Designing a minibinder against a Mycetocola Hpt domain-containing protein

The target is an Hpt domain-containing protein from Mycetocola.

Target sequence: MVNTPLITTTHPDDTGHPPLLDPAALDSLLDSLESDESALDGFVARFMGHWPARLQRAELSIRSLDTVAAQDCALSIKVAAQMVGAMQLAAYGAALESLARTGRLHEAEPFLPALQAVGDATLRELAVLRKLDLAA

Starting binder sequence: DDEEIERELERAEREGDELERLFYFIQYLKRRRARRDIGDFVDLFYIILEKRRRRGDAEEADAMREAFDAVLA

Backbone model:
């Protein structure tokens, strides 16, 4: 997904059209935390707070063609997003990681506006779902 | 072996529970020296592990903690 479509559903190109946010993933993480909502919200809040720096590192590594840094950052985006249920953001992380791993990082820069938009939309939805504040 | 670690991470993502996914993901990041991205995951790992220890899986949790501490060393 390379543009900033509606935050809900589009029909891009395959059956793996993920939701912006899948609450089942948060339910699974909460189960692993033995229903400790405070621990869950702590992790979610840290995910949200670290997003601007994580995005900045992705942008820098992609624009400088630093393959190792880009791969590591993209994988971290993918895994953190998966844990909070941010399936669209996770898909972007996975795609960017693949470009870095397969020697195609030079193709990644056009995805940066969409990465930012999906990440920002994800943070807004997480804030609503968990009743957390968006810090400026 | 980098390829073996990547295979274990992929398997854990597909089939593993949250601790197993975190374990192999953190191991992967540690091997690649991606230190800026590791701390929140490490914290989450220990929180989940302690929950399992307290619910009665203490022997398994202690063994996993020992293995995980070795990954972080």
């Amino acid at each position: 997904m390379v543009n900033t479509p509606l935050i809900t559903t589009t029909h891009p190109d395959d059956t793996g059209h993920p939701p912006l946010l899948d609450p089942a993933a948060l339910d699974s993480l909460l189960d692993s935390l033995e229903s400790d909502e405070s621990a869950l919200d702590g992790f979610v809040a840290r995910f949200m707070g670290h997003w601007p720096a994580r995005l900045q590192r992705a942008e820098l590594s992609i624009r400088s063609l630093d393959t190792v840094a880009a791969q590591d950052c993209a994988l971290s985006i993918k895994v953190a997003a998966q844990m909070v249920g941010a399936m669209q953001l996770a898909a972007y992380g996975a795609a960017l990681e693949s470009l870095a791993r397969t020697g195609r990082l030079h193709e990644a820069e056009p995805f940066l506006p969409a990465l930012q938009a999906v990440g920002d939309a994800t943070l807004r939805e997480l804030a609503v779902l968990r009743k957390l504040d968006l810090a400026a | 072996d980098d390829e073996e670690i990547e295979r274990e991470l992929e398997r854990a993502e597909r089939e593993g529970d949250e601790l197993e996914r975190l374990f192999y993901f953190i191991q992967y990041l540690k091997r690649r020296r991606a230190r800026r991205d590791i701390g929140d995951f490490v914290d989450l790992f220990y929180i989940i592990l302690e929950k399992r220890r307290r619910r009665g899986d203490a022997e398994e949790a202690d063994a996993m903690r020992e293995a995980f501490d070795a990954v972080l060393a």

Every structure and effect described here is computed rather than measured.

Trial 1. What happens when the starting binder, our first working design, takes R36→K in its loop and L44→V in helix 3?

Result: Predicted binding is greatly reduced, and the pair is dropped. Binder R36 lies against target R57, and L44 nestles among target L29, L33, F43 and M83. The variant cannot be placed reliably on the target. Valine may be too short for that hydrophobic patch, but the two effects cannot be separated.

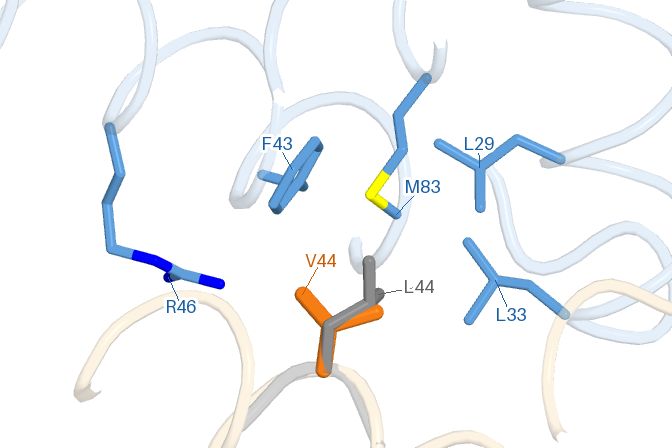
L44→V beside target L29, L33, F43 and M83, with the old side chain gray, the new one orange and the target's residues blue. These views use one predicted model apiece and draw its polar contacts as dashes; the discussion ignores those that don't recur across predictions.

Trial 2. How do E13→P in helix 1 and R32→M in helix 2 fare?

Result: The pair underperforms in silico and is discarded. Binder E13 forms a salt bridge with target K78, while proline makes no lasting contact. R32 pairs with target D72 and hydrogen-bonds to Q71, whereas methionine only rests against Q71 and L75. Either lost charge pair could matter, as could proline's tendency to disrupt helices.

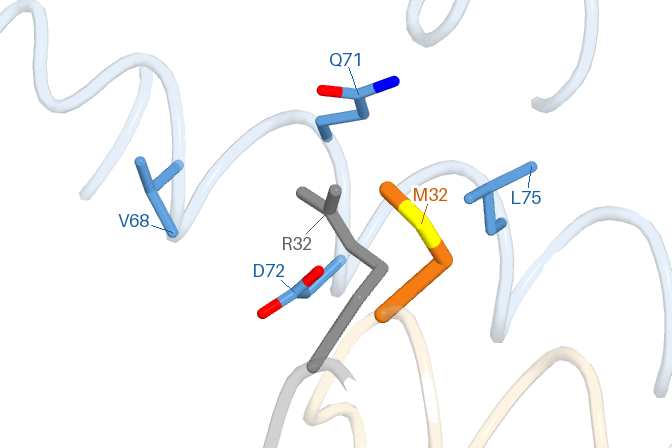
R32→M with target Q71, D72 and L75.

Trial 3. What about R32→K together with D40→V in helix 3?

Result: This variant is expected to be a much weaker binder and is not kept. Lysine still touches target D72 but loses arginine's salt bridge and the hydrogen bond to Q71. Valine sits against target F43, R46 and H50 without aspartate's polar bonds to the last two. Neither substitution can be blamed alone.

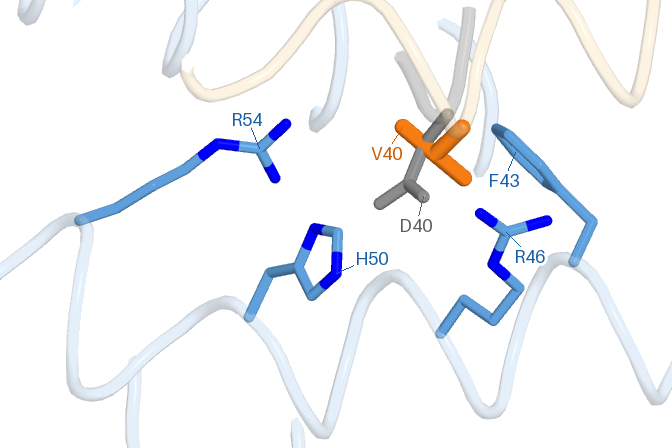
D40→V with target F43, R46 and H50.

Trial 4. What does D40→E do by itself?

Result: Predicted binding is essentially unchanged, so D40 stays. The longer acid forms its salt bridge with target R54 in place of R46, which pairs with binder D43 instead. It lies against target F43 and H50 but gives up the H50 hydrogen bond. The exchange appears roughly even.

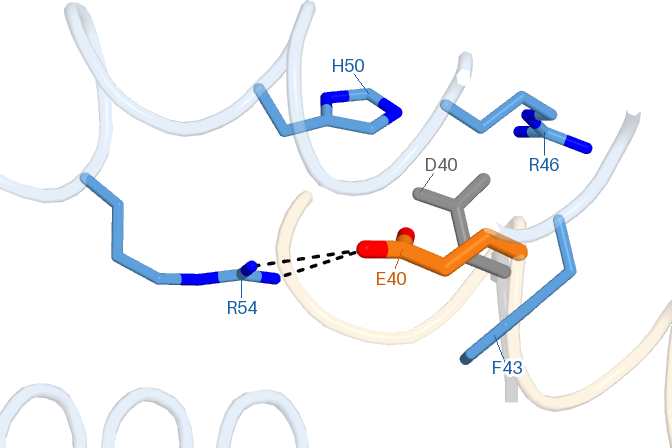
D40→E with target F43, R46, H50 and R54.

Trial 5. How does the loop respond to R36→D?

Result: The substitution is predicted to boost binding greatly and joins the working design. Binder R36 places a positive charge against target R57. Aspartate forms a salt bridge there, taking over from binder D37. Turning repulsion into attraction probably explains the gain, although the new acid sits close to the negative target D72. Elsewhere, binder E6 gains a salt bridge with target R101.

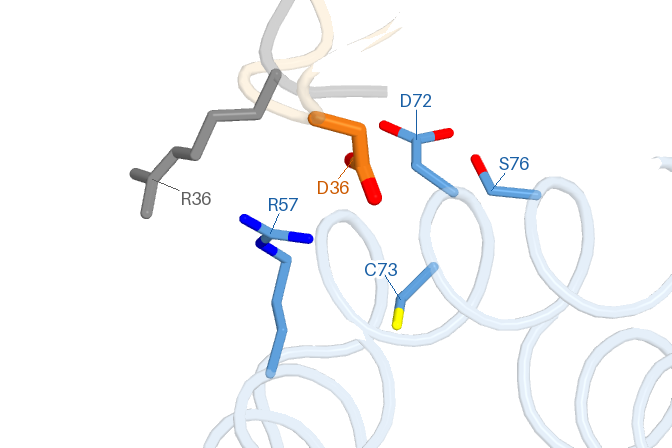
R36→D with target R57, D72 and S76.

Trial 6. What follows from I47→V and K51→R, both in helix 3?

Result: Together they are expected to hurt, and the working design stands. Valine touches target L33 as isoleucine does. Arginine keeps lysine's salt bridge with target D36 and adds a hydrogen bond to the L33 backbone. These local contacts do not explain the decline, though binder D40 and F41 both lose contact with target R54.

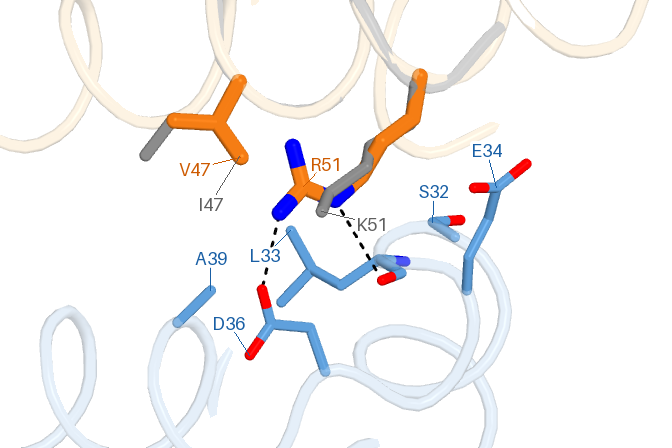
K51→R and I47→V with target L33, E34 and D36.

Trial 7. What is the effect of D37→L in the loop?

Result: Predicted binding falls sharply, so D37 remains. The aspartate only grazes target H50 and R54, while leucine presses against R57, D72 and S76. More contact need not be better: a hydrophobic group may suit these polar residues poorly. The binder also loses the E6 salt bridge to target R101 and the Y28 hydrogen bond to target Q71.

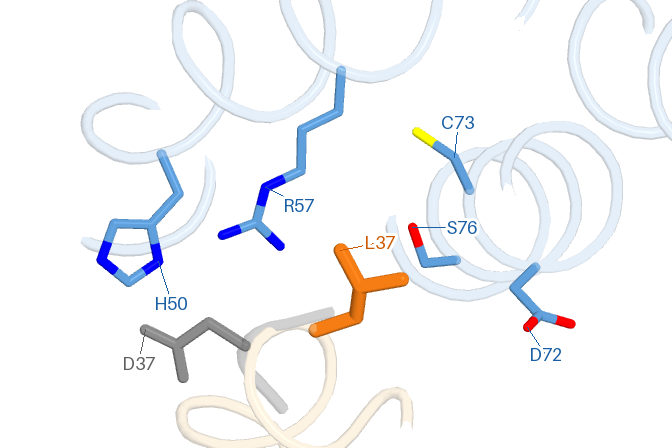
D37→L with target H50, R57, D72 and S76.

Trial 8. How does A34→R in the loop perform alongside I47→Q?

Result: The variant underperforms badly in silico and is set aside. Binder A34 rests on target D72, and arginine adds a salt bridge to it. Glutamine, however, scarcely reaches target L33, which isoleucine packs against. Losing that hydrophobic contact may outweigh the new charge pair, or the loop may accommodate arginine poorly.

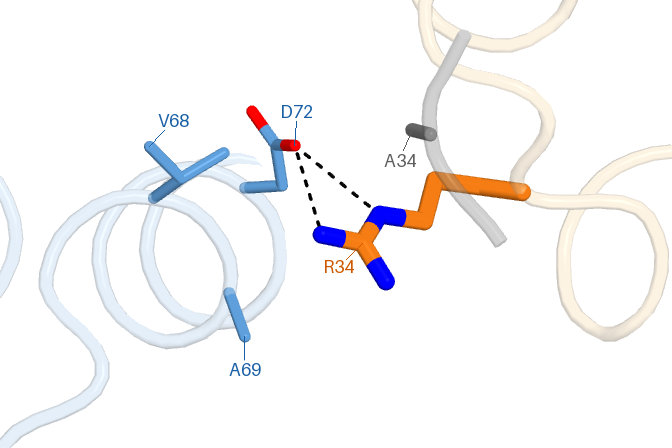
A34→R with target V68, A69 and D72.

Trial 9. And A34→P on its own?

Result: It is predicted to diminish binding, and alanine stays. Proline keeps only a faint contact with target D72. Binder D36 gains bonds to target R54 and S76, which suggests that the rigid ring reshapes the loop, but these bring no net benefit.

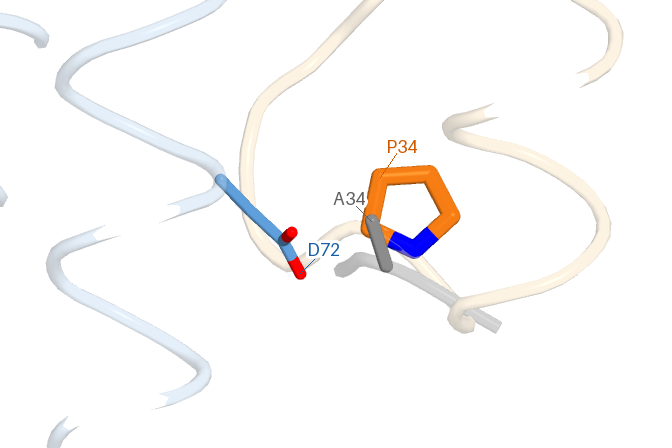
A34→P with target D72.

Trial 10. What does D40→E do now that the binder carries D36?

Result: Predicted binding holds about level, and D40 is retained. In this background either acid lies against target F43, R46 and H50 and pairs with R54. Glutamate adds a hydrogen bond to H50, while binder F41 loses contact with target R54.

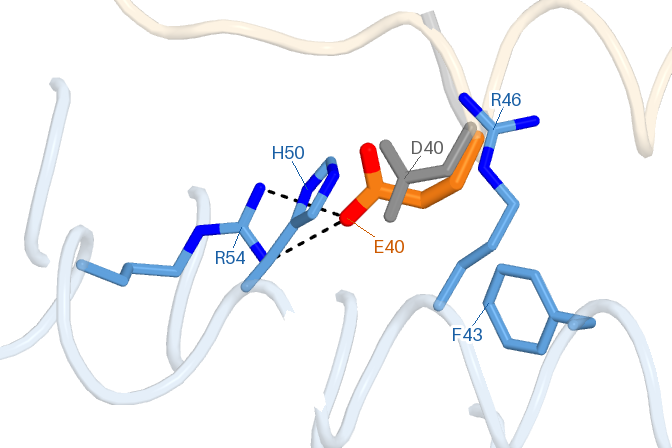
D40→E with target F43, R46, H50 and R54.

Trial 11. What comes of F25→Y in helix 2 with D43→N in helix 3?

Result: The pair is expected to hurt considerably and is dropped. Tyrosine keeps phenylalanine's contacts with target L75, S76 and V79 and adds a hydrogen bond to S76. Asparagine loses binder D43's marginal contact with target R46. Burying a hydroxyl or removing a charge near R46 could be costly, but the contacts offer no clear explanation.

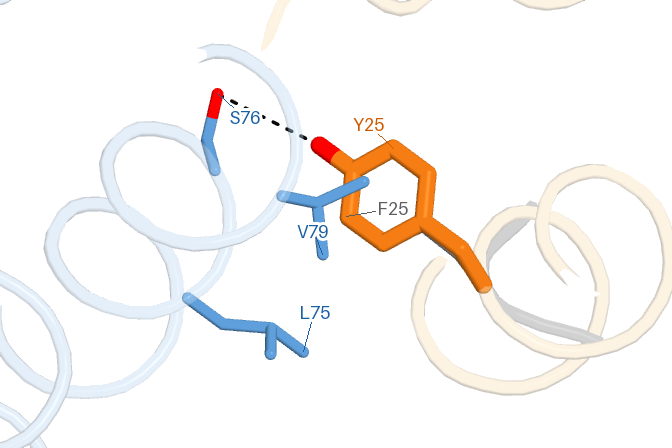
F25→Y with target L75, S76 and V79.

Trial 12. How does F25→W fare together with E13→S?

Result: A much weaker binder is expected, so neither is adopted. Tryptophan covers the same target residues as phenylalanine, L75, S76 and V79, while serine gives up the salt bridge to target K78. Both replacements of binder E13 lose that bridge, and both replacements of F25 add bulk, but each comes with a second substitution that clouds the cause.

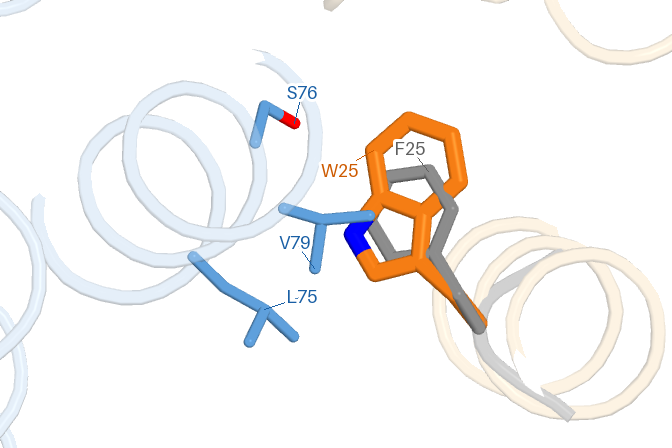
F25→W with target L75, S76 and V79.

Trial 13. What happens with D36→E and I47→F?

Result: The pair outperforms the working design in silico, and both are carried forward. Glutamate keeps the salt bridge to target R57, packs against D72, C73 and S76, and hydrogen-bonds to S76. Its extra length seems to relieve the close approach of like charges at D72. Phenylalanine contacts target A39 in place of L33. This trial alone cannot divide the credit.

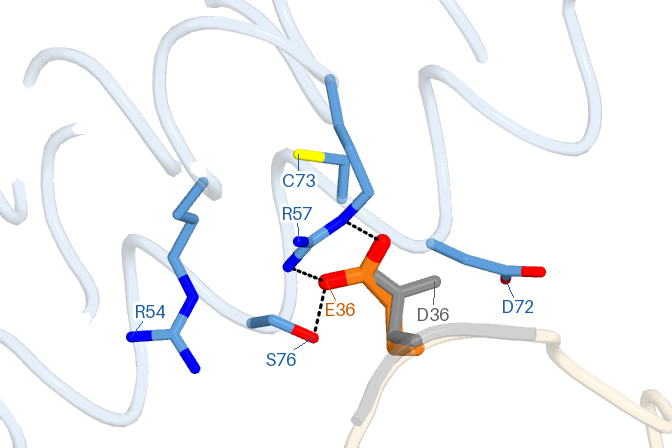
D36→E with target R57, D72, C73 and S76.

Trial 14. What do D40→E and F41→H do in helix 3?

Result: Predicted binding is reduced, and the pair is not kept. Glutamate again trades a salt bridge with target R46 for one with R54. Binder F41 lies against target F43, V79 and A80, but the smaller, more polar histidine reaches only F43. Since D40→E alone is neutral in earlier backgrounds, the lost hydrophobic packing is the likelier cause.

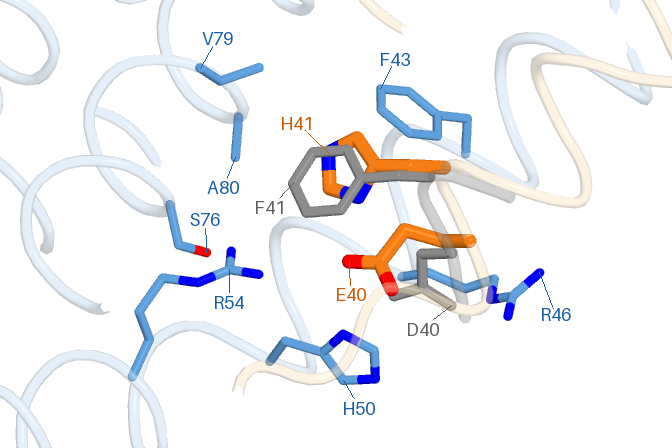
D40→E and F41→H with target F43, R46, R54, V79 and A80.

Trial 15. What if the binder takes E36→D while keeping F47?

Result: The reversal is expected to hurt, so E36 stays. Aspartate still pairs with target R57, but loses the packing on D72, C73 and S76 and the S76 hydrogen bond, and its charge again lies near D72. This isolates position 36 and shows that glutamate contributes to the predicted binding in its own right.

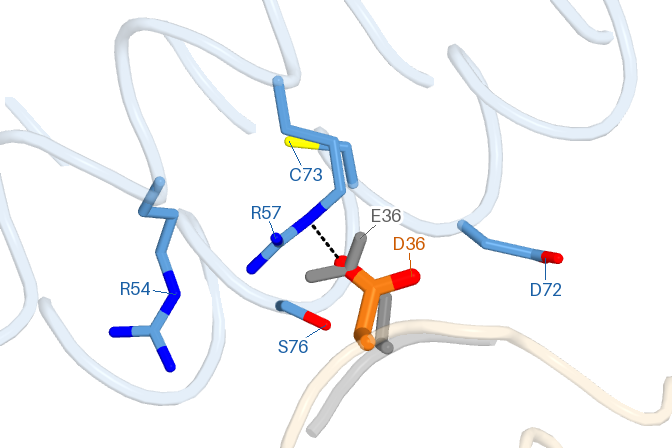
E36→D with target R57, D72, C73 and S76.

Trial 16. How does the charge reversal E18→K in helix 2 turn out?

Result: It makes little difference in silico, and E18 is retained. Lysine preserves the hydrogen bond to target S28 and the packing on S28, L29 and M83, though not the hydrogen bond to S32. These partners are uncharged, which may be why either charge serves.

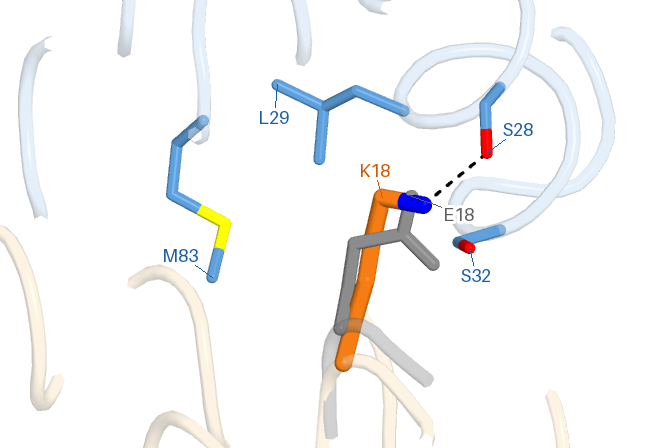
E18→K with target S28, L29, S32 and M83.

Trial 17. What does D37→W do in the loop?

Result: It is predicted to diminish binding severely and is discarded. Aspartate only brushes target R54, while tryptophan settles against A53 and R54. As with leucine, binder E6 loses its bridge to target R101 and binder Y28 its bond to target Q71. A bulky hydrophobic residue here may shift the whole binder, or remove a useful charge near the target's arginines.

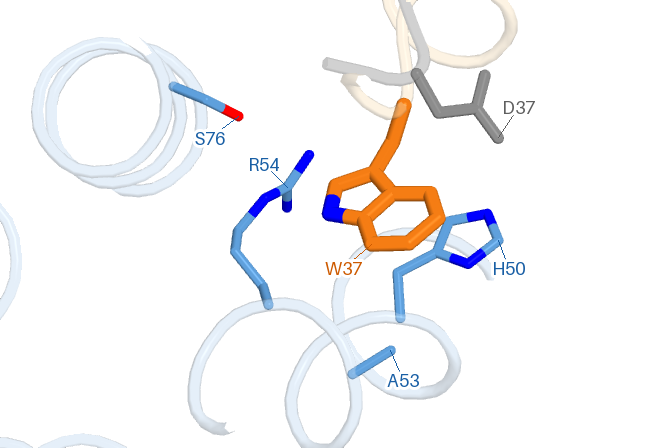
D37→W with target H50, A53 and R54.

Trial 18. What is the effect of D40→Y?

Result: Predicted binding stays about the same, and D40 remains. Tyrosine gives up the salt bridge to target R46 and the hydrogen bond to H50. In return it packs against target F43, R46, F47 and H50 and hydrogen-bonds to the F43 backbone. Aromatic packing apparently can stand in for the charge pair.

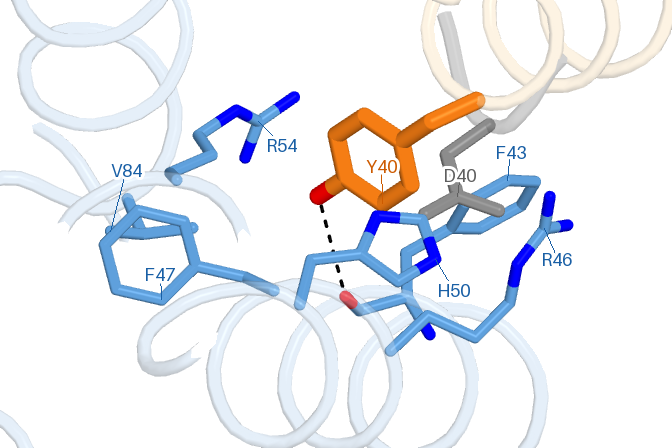
D40→Y with target F43, R46, F47 and H50.

The best design overall is the working design from trial 13. It differs from the start by R36→E and I47→F and is expected to be a much stronger binder, with a confidently modelled interface.

Final binder sequence: DDEEIERELERAEREGDELERLFYFIQYLKRRRAREDIGDFVDLFYFILEKRRRRGDAEEADAMREAFDAVLA

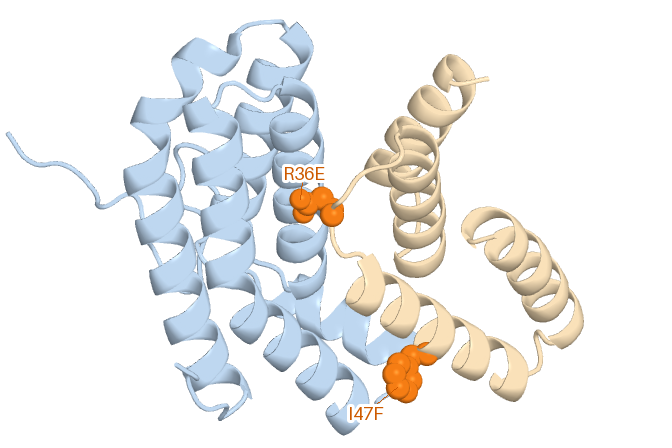
The whole final complex, with the target pale blue, the binder pale orange and the side chains that differ from the start as orange spheres.

What does this target want from a binder? Most clearly, the predictions favor an acid at binder position 36, facing target R57, with glutamate preferred to aspartate and both to arginine. In the same loop they favor keeping A34 and D37, and avoiding proline at 34 or large hydrophobic residues at 37.

The predictions also favor keeping the hydrophobic core: binder F25 on target L75 and V79, F41 on target F43, V79 and A80, and L44 on target L29, L33 and F43. Around it, binder E13, R32 and K51 pair with target K78, D72 and D36, respectively. Support for these positions is less direct, because each is changed only alongside another. The same caution applies at binder position 47, where phenylalanine or isoleucine appears in the better designs.

There is more freedom at binder position 18, which accepts glutamate or lysine, and at 40, which accepts aspartate, glutamate or tyrosine. Overall, the predictions favor matched charges around an intact hydrophobic core over added bulk or extra contacts alone.